A phenylalanine on a short helix near the N terminus lay at the heart of the binding site on the target, small nuclear ribonucleoprotein F. A 90-residue minibinder gathered several side chains around this ring and also rested against a nearby strand. The structures and outcomes described here were all computed rather than measured, and real binding may differ.

Target sequence: MSGRSLPLNPKPFLNGLTGKPVMVKLKWGMEYKGYLVSVDGYMNMQLANTEEYIDGALSGHLGEVLIRCNNVLYIRGVEEEEEDGEMRE

Starting binder sequence: SESNYYEYAKELGKGLSKEKFERLIEEAGKFASKYIDDVETFKEVLRKEGPAVAVTVLYFMALLNGKSLDESWEIIQKFVQIILEVAESQ

This is the structural model for those sequences.
């Protein structure tokens, strides 16, 4: 337990999600689900195979999307179906 | 190399009892109020989506509040430290 240290490099924060399915929630209410292709130095994000959701309902397929960081509320990983089926918090 | 703050916070969150999680929300909210305007949205995401997603909220909200990339990173590091301290508390 002792000696645990936190990573110092800011970019690893999101590198764990790069190449994986994510959901990006915008502060405007819409959600974009797709694969996180890249994050630039200003935290703008490029998604591939992107689906747009409005009020939880699929509203369209957008392909490649660039999301400006100033529009982002949060990003989360879209986990593959969990084999254990544990309840989420 | 294998860990990042998103995954680290996720793992720490799995170990939190209900009581500790409620304490985390309260302490995290007090902490975040120093750096962001919309603390209530941050707390709601923490409650609904868990600590990993809350790390991303805090990062983007700090940037929107005029913090540099480095400052926002430092803020996240402090938040994750709070998660760790709550997880290790008795």
């Amino acid at each position: 337990m002792s000696g645990r240290s936190l990573p110092l490099n800011p970019k690893p924060f999101l590198n764990g999600l790069t190449g994986k399915p994510v959901m990006v929630k915008l502060k405007w209410g819409m959600e974009y689900k797709g694969y996180l292709v890249s994050v630039d130095g200003y935290m703008n994000m490029q998604l591939a195979n992107t689906e747009e959701y409005i009020d939880g309902a699929l509203s369209g397929h957008l392909g490649e999307v660039l999301i400006r960081c100033n529009n982002v509320l949060y990003i989360r990983g879209v986990e593959e179906e969990e084999e254990d089926g544990e309840m989420r918090e | 190399s294998e860990s990042n703050y998103y995954e680290y916070a996720k793992e720490l969150g799995k170990g939190l009892s209900k009581e500790k999680f409620e304490r985390l929300i309260e302490e995290a909210g007090k902490f975040a109020s120093k750096y962001i305007d919309d603390v209530e949205t941050f707390k709601e995401v923490l409650r609904k989506e868990g600590p990993a997603v809350a790390v991303t909220v805090l990062y983007f909200m700090a940037l929107l509040n005029g913090k540099s990339l480095d400052e926002s990173w430092e803020i996240i590091q402090k938040f994750v430290q709070i998660i760790l301290e709550v997880a290790e508390s008795q």

At the outset, binder V55, T56, Y59, W73 and I76 surrounded target F13, while binder K10 and E49 formed salt bridges with target E79 and R76, respectively. Each variant was built on and compared with the template, meaning the best design so far.

The first variant was L63I/I76Y. Binder L63 had grazed target M43, and I76 had rested on target F13. According to the prediction, the pair made the binder no better or worse at holding the target, so the template stood. The pose shifted, with I63 settling against M43 and Y76 still on F13.

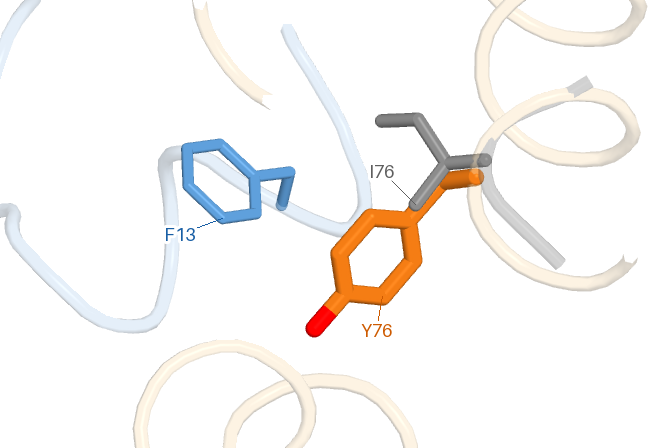
I76Y beside target F13, with the old binder overlaid on the new pose, the old side chain gray, the new one orange and the target residue blue. Each close-up shows one of several predicted models, with close polar atoms joined by dashes; the text counts only contacts that most of the models share.

Y59F/W73F changed two aromatics on target F13, of which Y59 also touched target M43. The computed effect on binding was strongly positive, and this variant became the template. F59 kept both partners, while F73 reached target P10 and K11 as well as F13. Smaller rings without polar groups probably suited this greasy patch, although neither swap was tested alone.

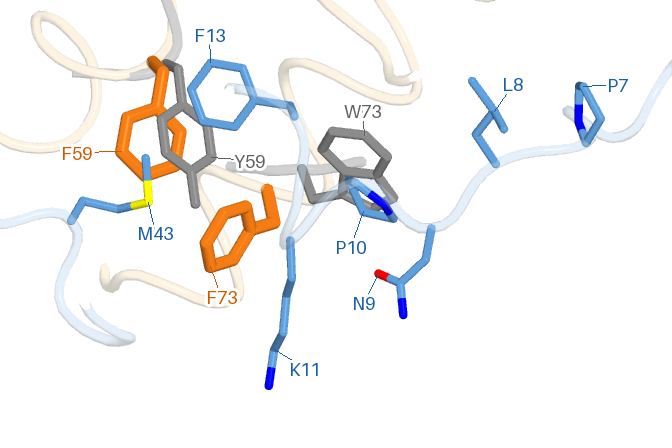
Y59F/W73F with target P10, K11, F13, M43 and neighbors.

V53F/L63S altered helix 4, where V53 had leaned on target Y74 and R76, and L63 had brushed target C69. The swaps were expected to weaken binding greatly and were dropped. No reliable pose emerged, so crowding of the target strand by the larger ring remained a guess.

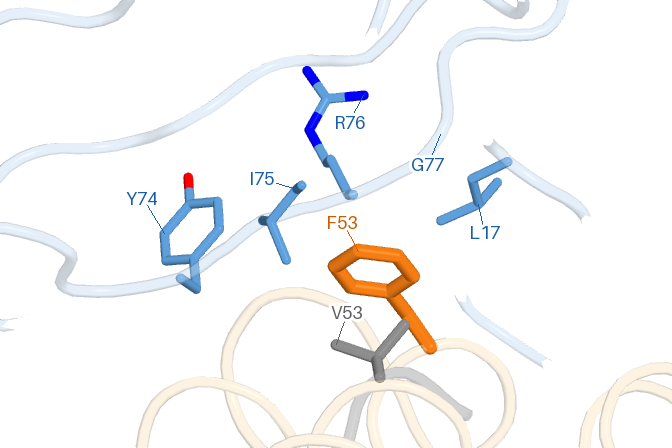
V53F near target L17, Y74, I75, R76 and G77.

Next came Y8V/T56L. Binder Y8 had lain along target L6, P7 and L8, while T56 had touched target F13 and I75 and hydrogen-bonded to the I75 backbone. As modelled, the variant may well have bound far less tightly than the template, which was retained. It could not be placed with confidence. Leucine lacks the hydroxyl for that bond and valine covers less surface than tyrosine, so either loss could have mattered.

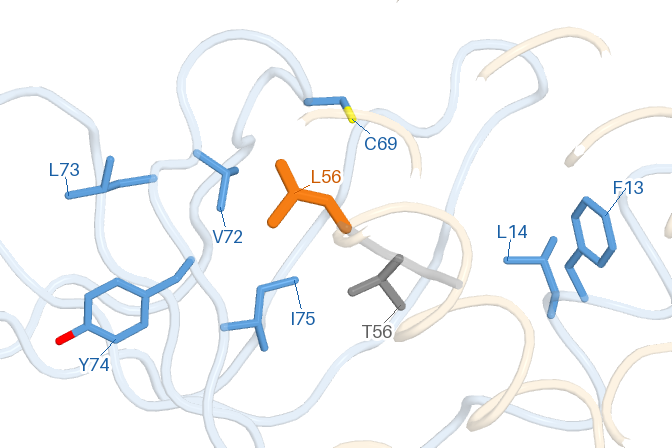
T56L among target F13, L14, C69 and V72 through I75.

In F73Y/E88G, the old ring had contacted target P10, K11 and F13, and E88 had just reached target S2. Predicted affinity probably sank below that of the template, and the pair was set aside. Y73 hydrogen-bonded to the K11 backbone but left P10, and binder F60 lost target M45. Accommodating the hydroxyl may have disturbed the packing, or glycine may have loosened helix 5.

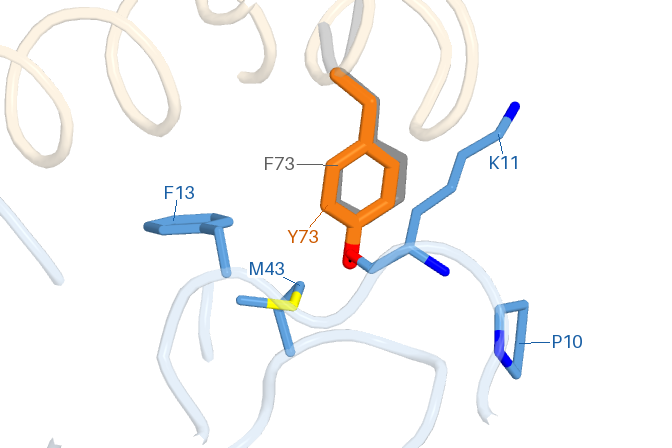
F73Y with target P10, K11, F13 and M43, the old binder overlaid on the new pose.

F59S/E85A replaced a ring spanning target F13 and M43, plus a glutamate with no lasting target contact. According to the prediction, this made the binder much worse at holding the target, and the template stayed. S59 still touched F13 but no longer M43, suggesting that the small polar side chain left a hydrophobic space unfilled.

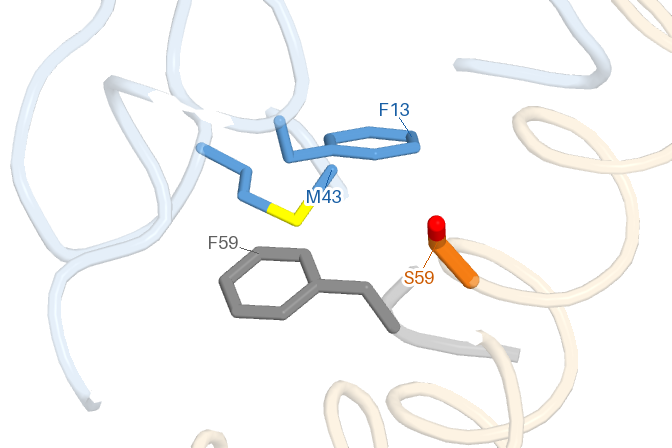
F59S beside target F13 and M43.

Y6V/E7D changed helix 1. Binder Y6 had packed against target L17 and hydrogen-bonded to the backbone of target G77, while E7 had sat near the like-charged target E79. The modelled effect on binding was sharply negative, and the variant was discarded. V6 touched target F13 instead, and D7 had no stable partner. Valine probably could not replace the reach and hydroxyl of tyrosine.

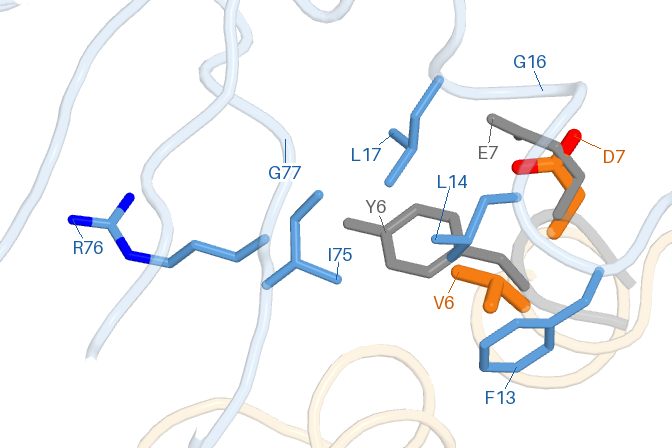
Y6V/E7D with target F13, L17, G77 and neighbors.

L64Q was a single swap in helix 4, where leucine had rested against target K27. It was expected to improve binding greatly and entered the template. Q64 kept K27, added packing with target N70, and hydrogen-bonded to the backbone of target C69, N70 and V72. An amide both donates and accepts hydrogen bonds, so it likely satisfied backbone groups that leucine could not.

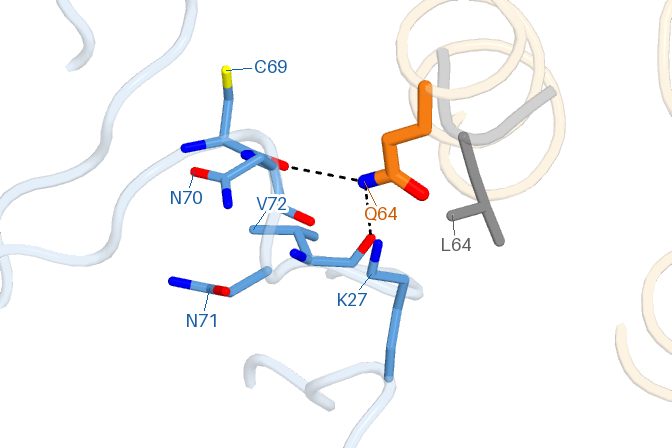
L64Q with target K27 and C69 through V72.

In F59W/Q81I, the outgoing F59 had touched target F13 and M43, and Q81 had touched target L6. By computation, this variant may well have bound less tightly than the template, and it was not kept. W59 added target P10, but the pose moved, I81 lost L6, and binder Q64 lost its bond to target N70. The larger ring may have pushed the binder out of register.

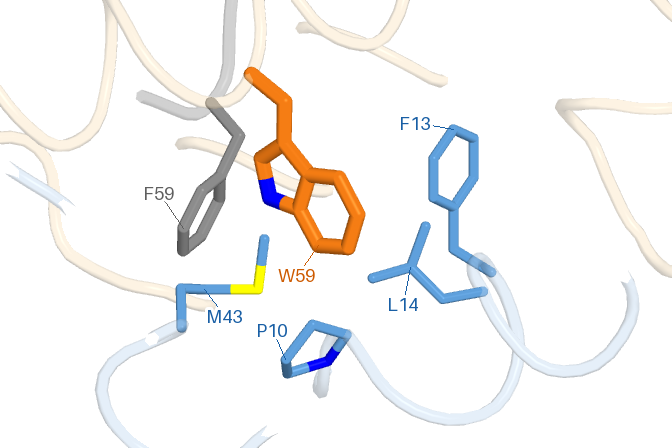
F59W among target P10, F13, L14 and M43.

Q64E/A87L exchanged the backbone-bonding glutamine and an alanine without a regular target partner. Predicted affinity probably fell below that of the template, which remained in place. E64 formed a salt bridge with target K27 but gave up the backbone bonds, and L87 found no partner. Charged glutamate cannot donate hydrogen bonds, and the ion pair was apparently poor compensation.

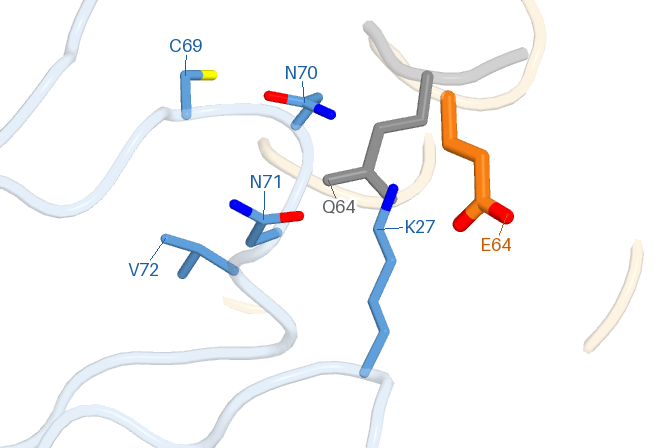
Q64E with target K27 and C69 through V72.

Before N4S/M61V, binder N4 had lain on target F13, and M61 had skimmed target L73. The prediction had these swaps making the binder worse at holding the target, so neither was kept. S4 only grazed target P12, F13 and G16, and V61 made no persistent contact. Both shorter side chains may have lacked the necessary reach.

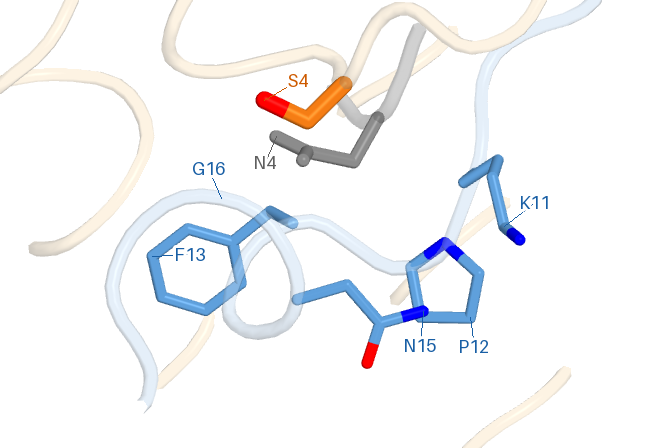
N4S near target K11, P12, F13, N15 and G16.

Y8R/K10M replaced a tyrosine lying on target L6 and P7 and a lysine in faint contact with target E79. The computed effect on binding was negative, leaving the template unchanged. Neither new residue held a contact, the pose shifted, and binder Y6 lost its packing with target L17 and R76. Removing the ring, the lysine or both may have unsettled helix 1.

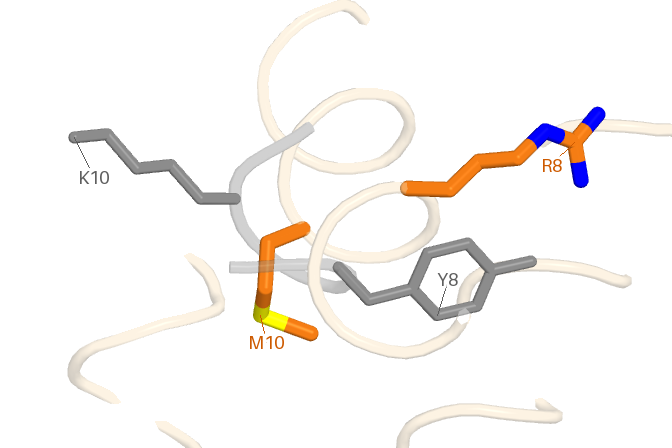
Y8R/K10M with the old binder overlaid on the new pose and no target residue near enough to draw.

In E7D/V57A, binder E7 had brushed target G16 and L17, and V57 had pressed on target Y74. The pair was expected to improve binding and was carried forward. D7 grazed G16, A57 lightly touched target L73 and Y74, and binder E49 gained packing against Y74. These small changes did not clearly explain the gain or show which swap supplied it.

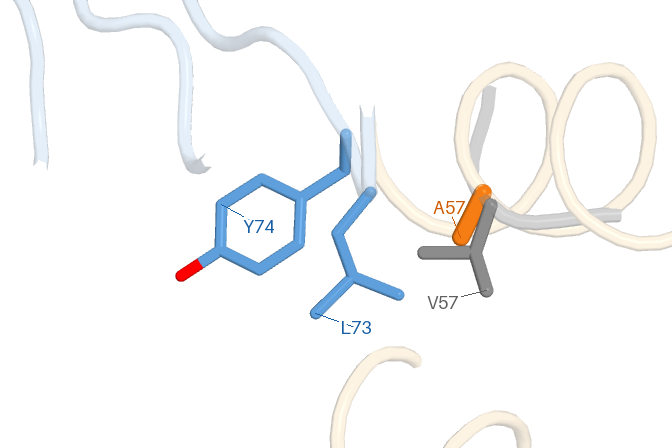
V57A beside target L73 and Y74.

N4I/I76M changed two neighbors of target F13, of which I76 also met target P10. As modelled, the variant may well have bound less tightly than the template, and it was dropped. I4 had no lasting contact, M76 kept only F13, and binder Y5 lost its hold on target P7 and P10. A looser fit along that loop was a plausible cause.

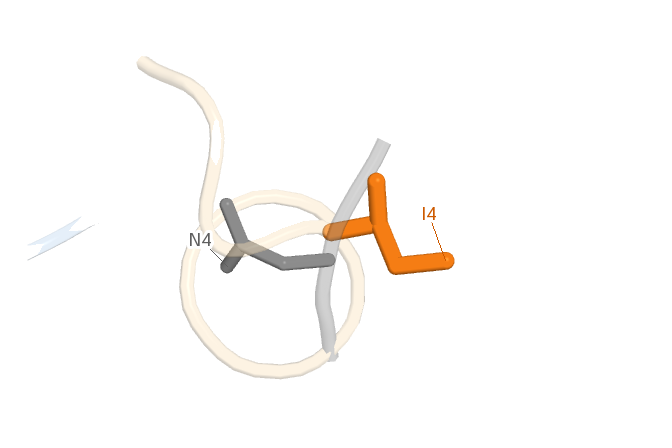
N4I with the old binder overlaid on the new pose and no target residue near enough to draw.

Y6V/E88Y involved both ends of the binder. Y6 had touched target L17 and bonded to the backbone of target F13 and G77, while E88 had touched target S2 and bonded to the backbone of target G3 and R4. Predicted affinity probably sank far below that of the template, which was kept. V6 merely packed against F13, and Y88 against R4. Both variants containing Y6V thus fared very poorly, pointing to the lost tyrosine, although neither isolated it.

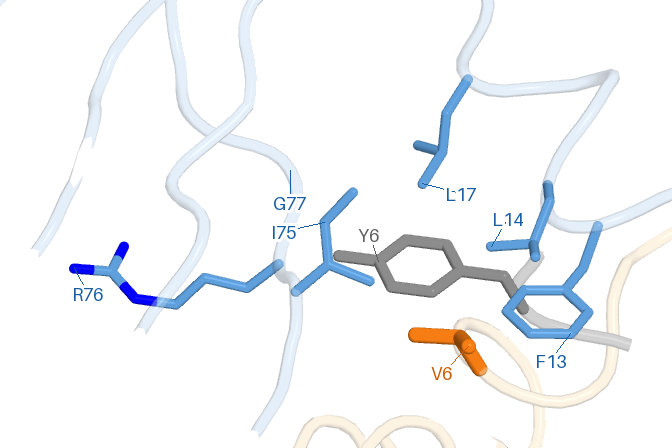
Y6V with target F13, L17, G77 and neighbors.

A57L enlarged an alanine in light contact with target L73 and Y74. It was expected to leave binding about as it was, and the template stood. L57 packed against both residues, but binder T41 lost L73 and binder E49 lost Y74, so the changes may have cancelled. Small size alone therefore seemed not to be decisive here.

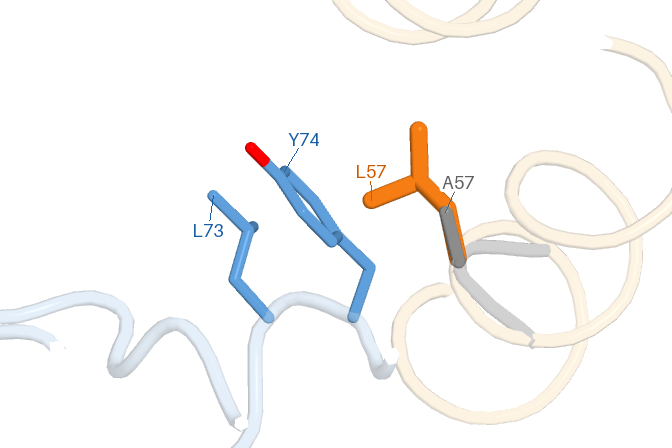
A57L beside target L73 and Y74.

The best design overall carried E7D/V57A/Y59F/L64Q/W73F. It was predicted to bind far better than the start, with a confidently modelled interface.

Final binder sequence: SESNYYDYAKELGKGLSKEKFERLIEEAGKFASKYIDDVETFKEVLRKEGPAVAVTALFFMALQNGKSLDESFEIIQKFVQIILEVAESQ

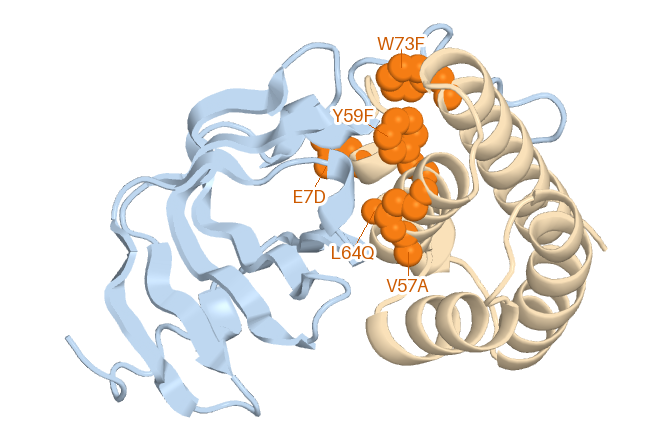
The final complex, with the target pale blue, the binder pale orange and side chains differing from the start as orange spheres.

Taken together, the predictions favored a close hydrophobic fit around target P10, F13 and M43, with phenylalanines at binder positions 59 and 73, supported by I76. They also favored side chains that hydrogen-bonded to the target backbone: most clearly glutamine at 64 and, on evidence from paired swaps, tyrosine at 6, threonine at 56 and glutamate at 88. Binder Y8 along the target's N-terminal loop, N4 on its helix and a compact V53 against its strand appeared worth keeping, while position 57 accepted alanine or leucine. The predictions disfavored variants with larger or more polar residues at 59 and 73, and those that traded a backbone hydrogen bond for plain packing or a salt bridge.